# A nanobody against a BrnT family toxin

The surface covered by this nanobody consisted of β-strands and adjoining loops on a BrnT family toxin from Hyphomicrobiales. It combined nonpolar side chains with charged groups and backbone atoms available for hydrogen bonding.

Target sequence: MRSPRFTWDPAKNRLNLAKHGIAFEDVVSMFDGPRAERQDDRFDYGEIRNVAIGLANGHETTVIYTVNDDGQIRIISAWRSIEG

Starting nanobody (VHH): EVQLVESGGGLVQAGGSLRLSCAASGFYGSTIMRYWYRQAPGKEREWVAAIARYGARDYADSVKGRFTISRDNSKNTVYLQMNSLKPEDTAVYYCNVTDITGPYDPTEYWGQGTQVTVSS

A model of the two together, with the target as the first chain:
Amino acid sequence: MRSPRFTWDPAKNRLNLAKHGIAFEDVVSMFDGPRAERQDDRFDYGEIRNVAIGLANGHETTVIYTVNDDGQIRIISAWRSIEG
Amino acid sequence: EVQLVESGGGLVQAGGSLRLSCAASGFYGSTIMRYWYRQAPGKEREWVAAIARYGARDYADSVKGRFTISRDNSKNTVYLQMNSLKPEDTAVYYCNVTDITGPYDPTEYWGQGTQVTVSS
């Protein structure tokens, strides 16, 4: 088995679910569909961070993510787009 | 001022076709998503189709194989070709632009909607 395509901090996943009602498991499908993306260049994070918006289970969702050195997508946070 | 104008709605018999258009004006964002949603009376608004700036597309299961989303970048217009229409497709259809060009929260723009009525 190869490395999973997606990864995340389990504690951040739990917090994101509690705060925004979205588990990162439910966001991964957005990456197989149409989405708009840009880099988040507001700060030097020491890594490239990206903002994406698309559909997760038929609901517009904003996701912050980065791509690890081995090409994995690491999900950092997610929320319904109208909530910010 | 950003405006979205839907057109192409109307009354059609089941099995017929309609083509909806959504023209954007006053819009200058470069990192955007374009969507079609619909809302039938007494029901929640539901997503129908999406197209990304560079052409990737997706559809709700209920319309796959019957509806096609497309865009004409020169006219800043998105289309929804609706074939094999069913009475269940009766709804107000809304186009939506979601813009993430800026550094902060996404900005959403909505049209006023166009009525599609499919008679049996």

All structures and outcomes here were computational predictions, and none was tested experimentally. Residues are numbered sequentially along each chain, not by an antibody scheme.

At the start, the binder's CDR1 lay against target Pro34 to Glu37, Ile53, Leu55 and Glu60, while CDR2 gathered around target Pro34. CDR3 ran from target Ala36 to Arg38 and also reached Arg42, Ile53 and Glu60. The binder's framework residue Trp47 rested on target Leu55 and Gly58.

Each variant was made from, and compared with, the working design, meaning the best design up to that point. Substitutions always refer to the binder.

## Tyr35Phe/Thr98Ser

According to the structural model, Tyr35Phe/Thr98Ser decreased binding. Tyr35 in CDR1 and Thr98 in CDR3 had both hydrogen-bonded to target Glu60, while packing against target Leu55 and Ile53, respectively. Phenylalanine lacks the hydroxyl and serine lacks a methyl group, so polar and nonpolar contact may both have suffered. The variant could not be placed reliably, and both substitutions were dropped.

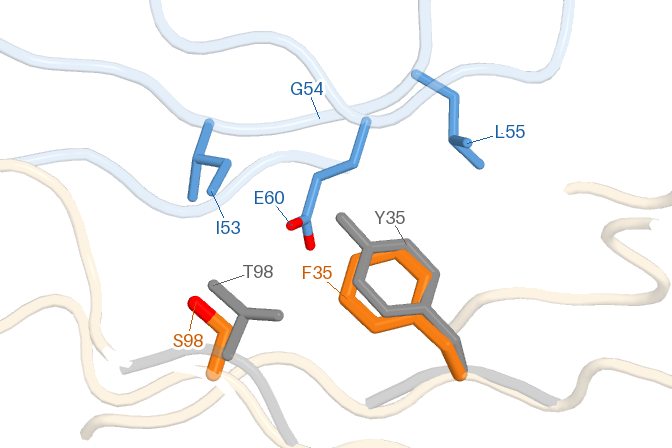
Tyr35Phe/Thr98Ser laid onto the earlier pose near target Ile53, Leu55 and Glu60, with old side chains gray, new ones orange and target residues blue. Each close-up shows one of several predicted models, with close polar atoms joined by dashes; the text goes by what most predictions agree on, which may be fewer bonds.

## Ala52Asn/Tyr104Met

With Ala52Asn/Tyr104Met, the nanobody was predicted to be a tighter binder than the working design. In CDR2, Asn52 kept alanine's packing on target Pro34 and added a hydrogen bond to the backbone of target Arg35, a natural partner for a short amide. In CDR3, Tyr104 had grazed target Arg38 and Arg42, and Met104 only grazed Arg38. The new bond was a plausible explanation, though neither substitution was tested alone. Both were carried forward.

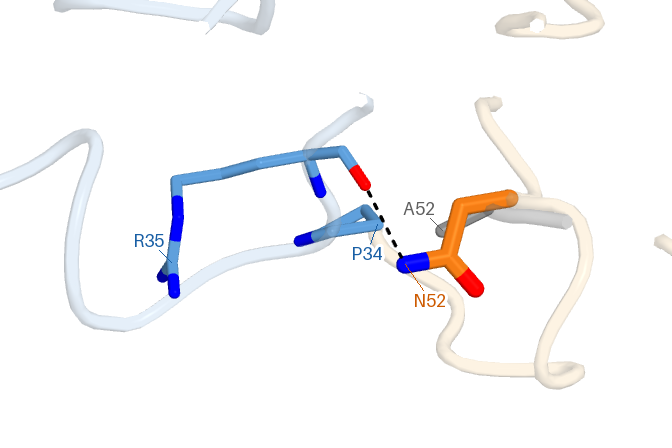
Ala52Asn beside target Pro34 and Arg35.

## Gly29Ser/Arg57Ala

In the Gly29Ser/Arg57Ala variant, the modelled interaction was greatly weakened. Gly29 in CDR1 had made no lasting target contact, and Arg57 in CDR2 had only brushed target Pro34. No dependable pose emerged, and the old contacts did not explain the loss. The working design was unchanged.

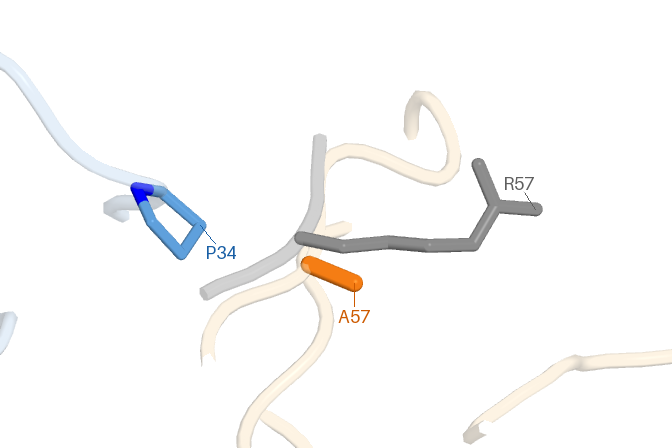
Arg57Ala near target Pro34.

## Pro103Asp/Glu108Arg

Against the working design, Pro103Asp/Glu108Arg won on predicted binding. Glu108 in CDR3 had placed a negative charge near target Glu60. Arg108 instead formed a salt bridge with it, and also packed against and hydrogen-bonded to target Ser81. Replacing repulsion with attraction probably helped, although the pair was not separated.

The rest of CDR3 adjusted as well. Asp103 only skimmed target Arg38, and the backbone hydrogen bonds to that residue from binder positions 102 and 103 gave way to one from Thr101. Binder Ile100 traded target Ala36 and Glu37 for Ala52, and binder Thr31 reached Arg38. Both substitutions joined the working design.

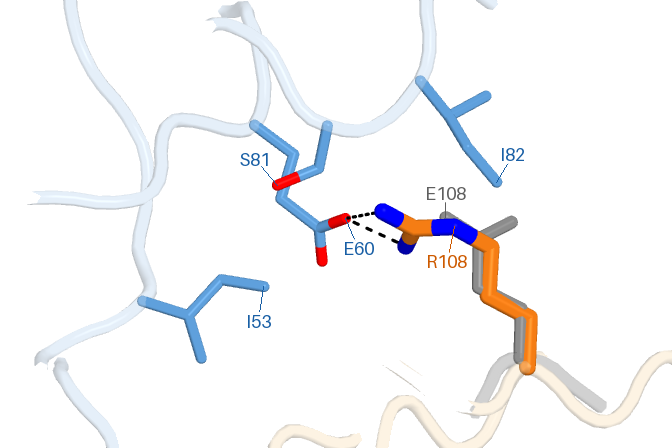
Glu108Arg with target Ile53, Glu60, Ser81 and Ile82.

## Met33Ser/Ala56Leu

Put simply, Met33Ser/Ala56Leu made the binder stick much less tightly in the prediction. Met33 in CDR1 had spanned target Pro34, Arg35, Ala36 and Ile53, and Ala56 in CDR2 had rested on Pro34. Serine was probably too short to cover that patch, while leucine may have crowded the proline. The pose was uncertain, and the pair was discarded.

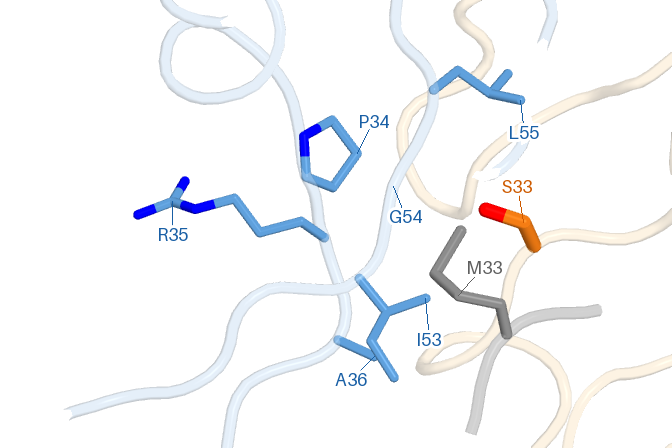
Met33Ser with target Pro34, Arg35, Ala36 and Ile53.

## Ala50Tyr/Asp58Thr

If Ala50Tyr/Asp58Thr were made, binding would be expected to suffer severely. In CDR2, Ala50 had lightly touched target Pro34 and Leu55, and Asp58 had packed on Pro34. An aromatic ring may not have fitted in place of a methyl group, but without a trustworthy pose this remained conjecture. Neither was kept.

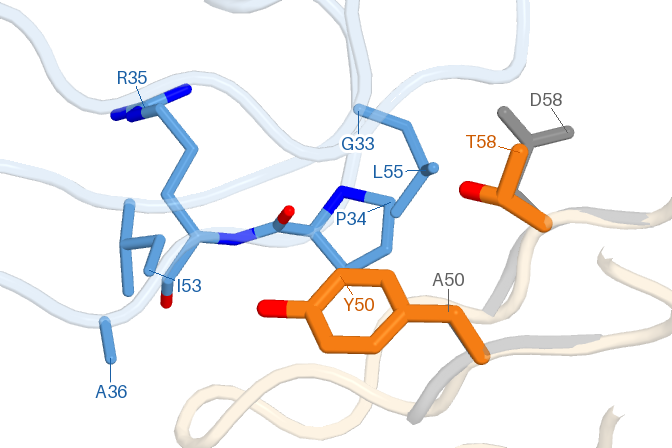
Ala50Tyr/Asp58Thr laid onto the earlier pose near target Pro34 and Leu55.

## Asn52Leu/Arg57Val

The structural model indicated that Asn52Leu/Arg57Val sharply decreased binding. Leucine resembles asparagine in shape, but its side chain could not supply the hydrogen bond to the backbone of target Arg35. Alanine had also lacked that bond, so added nonpolar bulk or the loss of Arg57, at the edge of target Pro34, may have mattered too. The variant found no convincing pose and was set aside.

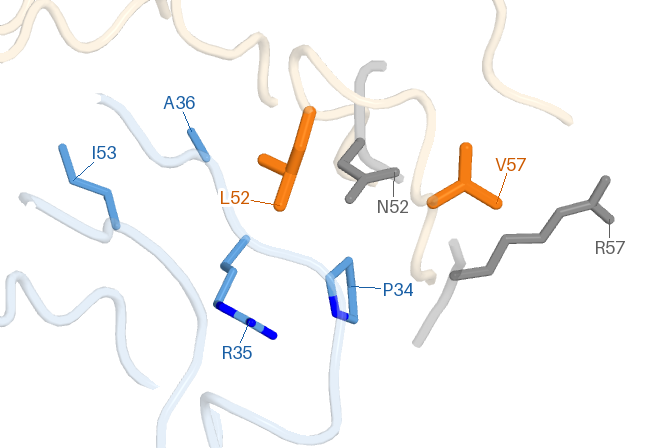
Asn52Leu/Arg57Val near target Pro34, Arg35 and Ala36.

## Arg57Thr/Ile100Asn

With Arg57Thr/Ile100Asn, the predicted result was a far looser binder. Ile100 in CDR3 had packed on target Val51, Ala52 and Ile53 while its backbone hydrogen-bonded to target Arg38. A polar amide would be a poor match for that nonpolar strand. The marginal contact of Arg57 with target Pro34 was also at stake, and the complex could not be modelled with confidence. Both were dropped.

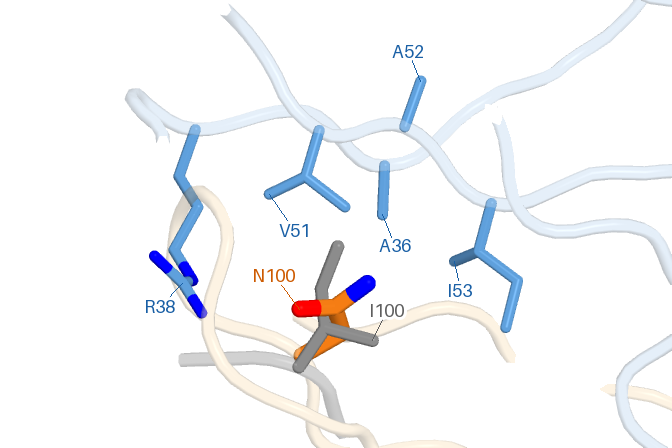
Ile100Asn laid onto the earlier pose beside target Arg38, Val51, Ala52 and Ile53.

## Ile100Thr/Pro106Gln

In the Ile100Thr/Pro106Gln variant, the computed interaction was much weaker. Both original CDR3 residues had packed on target Ile53. Threonine keeps isoleucine's branching but offers less nonpolar surface, and glutamine lacks proline's restraint on the backbone. Either could have loosened the loop, though no reliable pose showed how. The working design stood.

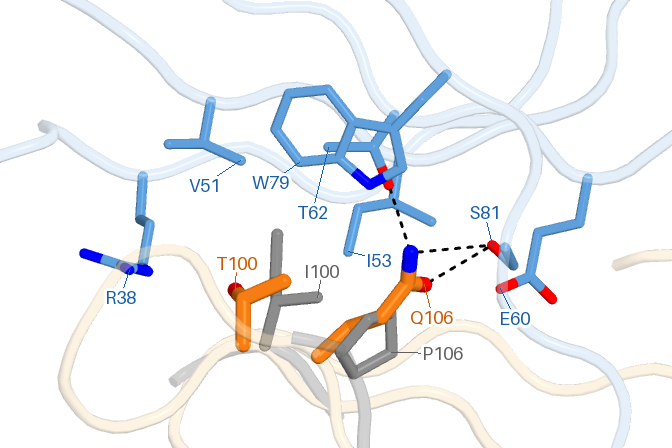
Ile100Thr/Pro106Gln near target Arg38, Val51, Ile53 and Thr62.

## Ile32Trp/Thr101Asp

Compared with the working design, Ile32Trp/Thr101Asp lost heavily on predicted binding. Ile32 in CDR1 had made glancing contact with target Ala36, and Thr101 in CDR3 had hydrogen-bonded through its backbone to target Arg38. Tryptophan's bulk or aspartate's charge may have disturbed these loops, but the variant's placement was too uncertain to tell. Neither was retained.

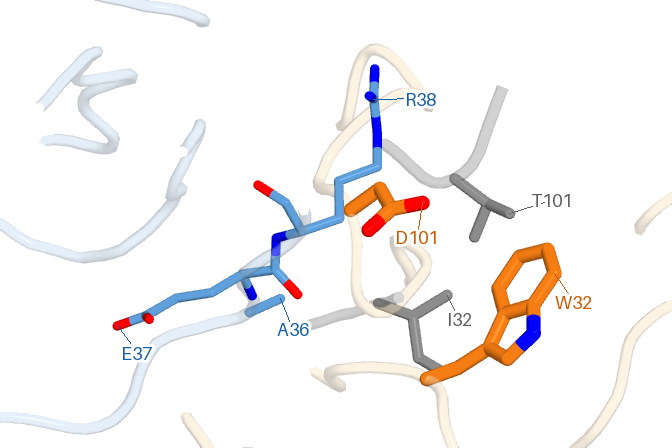
Ile32Trp/Thr101Asp laid onto the earlier pose near target Ala36, Glu37 and Arg38.

## Met33Gln/Met104Tyr

In short, Met33Gln/Met104Tyr was predicted to make the binder hold on far less tightly. Glutamine would bring a polar tip to the patch around target Pro34 and Ile53. Met104 by now packed on target Arg42, Val51, Ile64 and Trp79, so restoring the original tyrosine put a rigid ring into a changed setting. No clear pose resulted, and both methionines stayed.

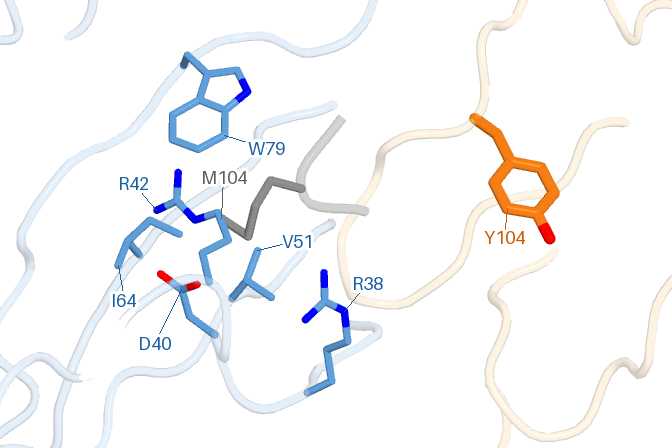
Met104Tyr laid onto the earlier pose among target Arg42, Val51, Ile64 and Trp79.

## Ile100Thr/Arg108Phe

Were Ile100Thr/Arg108Phe introduced, predicted binding would be badly compromised. Phenylalanine could reproduce neither the salt bridge from Arg108 to target Glu60 nor its hydrogen bond to target Ser81. Threonine again reduced the nonpolar surface offered to target Val51 and Ile53. The model settled on no firm pose, and the pair was rejected.

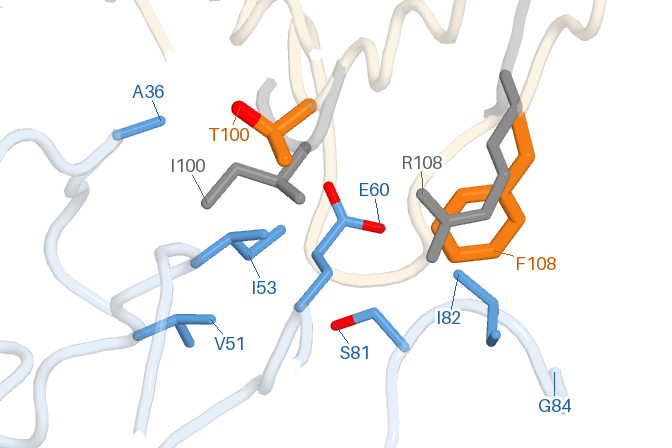
Ile100Thr/Arg108Phe near target Val51, Ile53, Glu60 and Ser81.

## Thr31Tyr

According to the model, Thr31Tyr greatly decreased binding. Thr31 in CDR1 had packed on target Ala36, Glu37 and Arg38, whereas Tyr31 held no consistent contact. The backbone hydrogen bond from binder Thr101 to Arg38 also disappeared, suggesting that the ring was not accommodated with CDR3 as it then stood. The working design kept threonine.

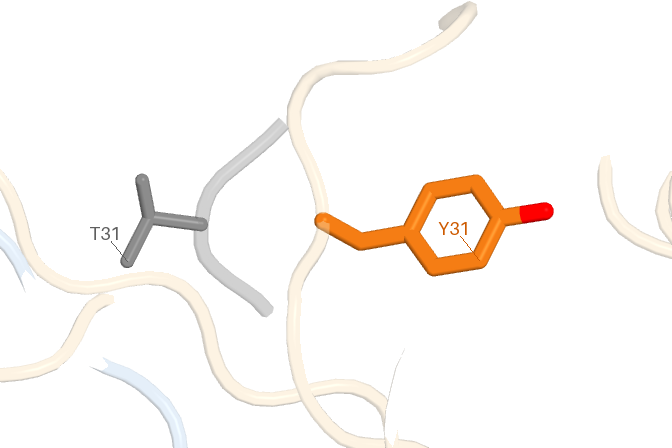
Thr31Tyr with the old binder laid onto the new pose, and no target residue close enough to be drawn.

## Met33Trp/Thr98Tyr

With Met33Trp/Thr98Tyr, the nanobody was expected to be a much looser binder. Large rings replaced the flexible methionine lying across target Pro34 to Ala36 and Ile53, and the small threonine hydrogen-bonded to target Glu60. Crowding was a reasonable guess, but there was no credible pose to confirm it. Both were discarded.

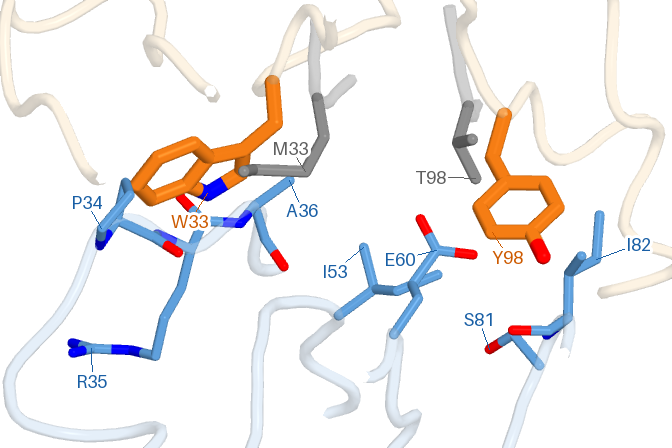
Met33Trp/Thr98Tyr laid onto the earlier pose near target Pro34, Ala36, Ile53 and Glu60.

## Ile100Thr/Met104Arg

In the Ile100Thr/Met104Arg variant, the predicted interaction was severely weakened. Besides shortening the side chain on target Val51 and Ile53, it put a positive charge where Met104 had met target Arg42 and nonpolar neighbors. The binding geometry was unresolved, and neither substitution was kept. Ile100Thr had now fared poorly with several partners, which cast suspicion on it without isolating it.

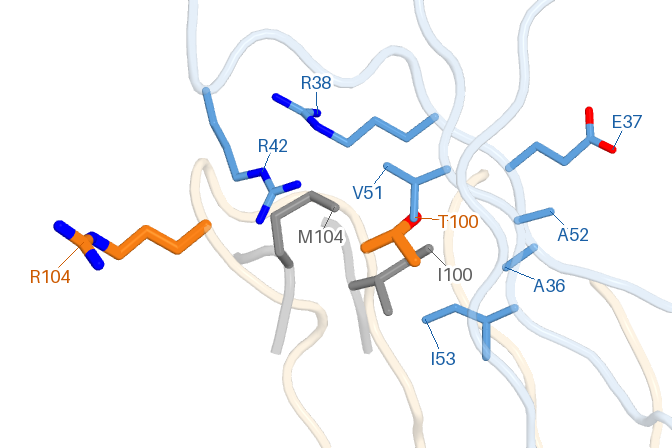
Ile100Thr/Met104Arg near target Arg38, Arg42, Val51 and Ile53.

## Thr31Tyr/Gly102Pro

Against the working design, Thr31Tyr/Gly102Pro came out ahead on predicted binding. Tyr31 packed on target Arg38, giving up threonine's contacts with Ala36 and Glu37, which binder Ile100 regained. Pro102 in CDR3 also packed on Arg38, which glycine had scarcely reached. Binder Thr98 recovered contact with target Ile53, while Ile100 left target Ala52 and Met104 left target Ile64.

Since Thr31Tyr alone had been strongly unfavorable, proline evidently changed its setting, perhaps by stiffening CDR3. Gly102Pro was not tested alone, so whether tyrosine added anything remained open. Both were carried forward.

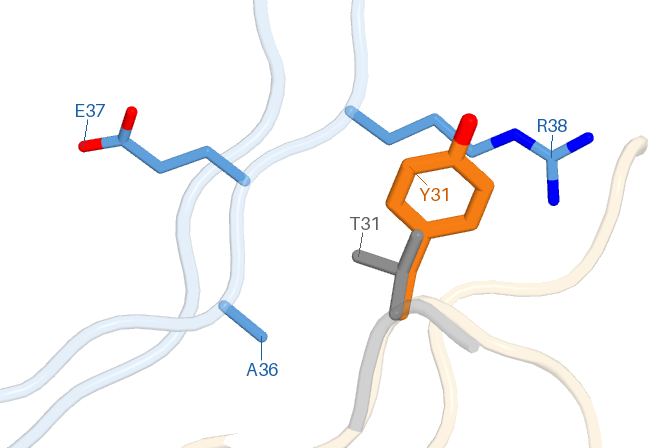
Thr31Tyr beside target Ala36, Glu37 and Arg38.

## Met33Leu/Pro106Ile

Put simply, Met33Leu/Pro106Ile gave a much weaker predicted grip. Leu33 retained target Pro34, Arg35 and Ile53 but lost Ala36. Ile106 packed on target Ile53 and Thr62 as proline had, and binder Arg108 even regained a hydrogen bond to target Ser81. These small differences did not readily explain so large a loss, although leucine's shorter reach or a more flexible CDR3 may have contributed. The pair was dropped.

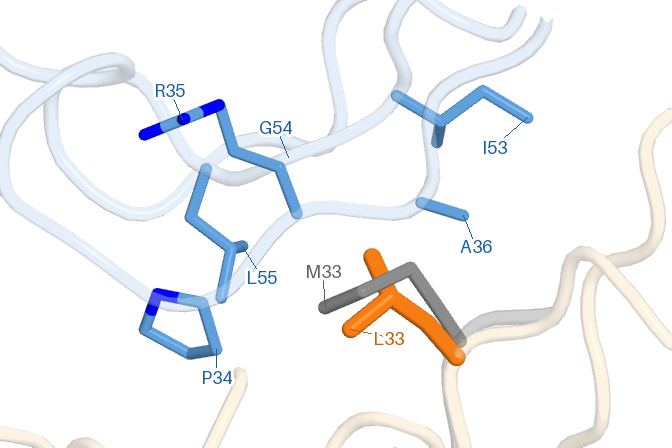
Met33Leu with target Pro34, Arg35, Ala36 and Ile53.

## Asp105Arg

If Asp105Arg were made, binding would be expected to improve. Neither aspartate nor arginine at this CDR3 position made a persistent target contact, so the contacts did not explain the gain. The charge reversal may have acted through loop conformation or longer-range electrostatics. It was carried forward.

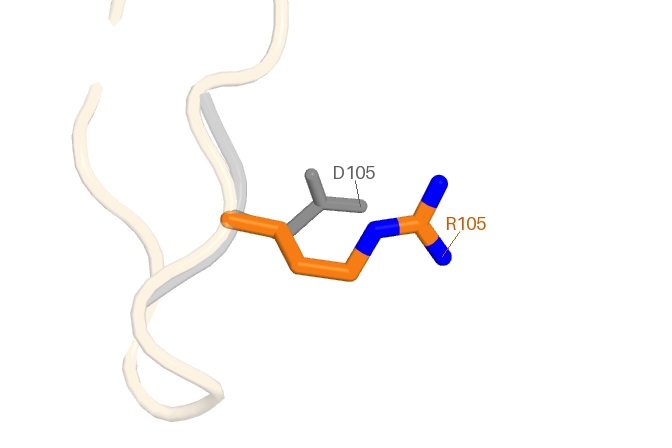
Asp105Arg, with no target residue close enough to be drawn.

## The resulting design

The best design combined Thr31Tyr/Ala52Asn/Gly102Pro/Pro103Asp/Tyr104Met/Asp105Arg/Glu108Arg. It was predicted to bind far better than the starting nanobody, and its interface was modelled with confidence.

Final sequence: EVQLVESGGGLVQAGGSLRLSCAASGFYGSYIMRYWYRQAPGKEREWVAAINRYGARDYADSVKGRFTISRDNSKNTVYLQMNSLKPEDTAVYYCNVTDITPDMRPTRYWGQGTQVTVSS

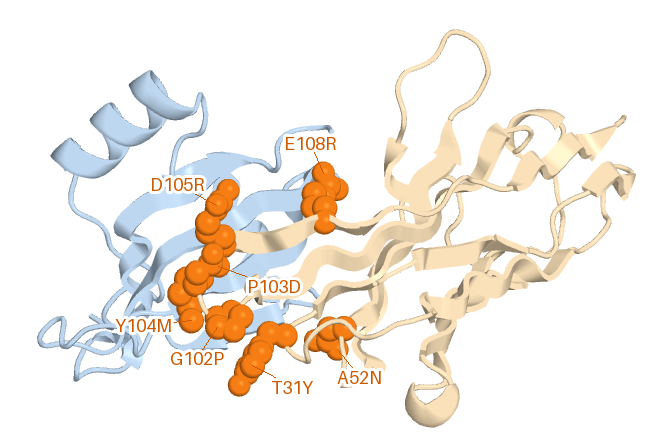
The whole final complex, with the target pale blue, the binder pale orange and side chains differing from the start as orange spheres.

## What this target wants from a binder

The predictions favored nonpolar side chains of closely matched size over target Ala36, Val51 and Ile53: a flexible methionine at binder position 33, isoleucine at 100 and proline at 106. Around target Pro34, they favored compact residues, including Ala56, Asp58 and an Asn52 able to hydrogen-bond to the Arg35 backbone.

At target Glu60, the preferred arrangement was hydroxyl donors at binder positions 35 and 98 and a positive charge at 108, with binder Trp47 covering nearby Leu55. Target Arg38 took a backbone hydrogen bond from Ile100 and packing from Tyr31, Pro102 and Met104, while the Asp103 backbone bonded to target Arg42. Arginine was favored at binder position 105 despite its lack of steady contact.

The predictions argued against an acidic residue facing target Glu60, polar replacements for Ile100, large rings at binder positions 33, 50 or 98, and Tyr31 without Pro102. Every variant that replaced Met33 or Arg57 also fared much worse. Because most substitutions came in pairs, these preferences were best supported as combinations.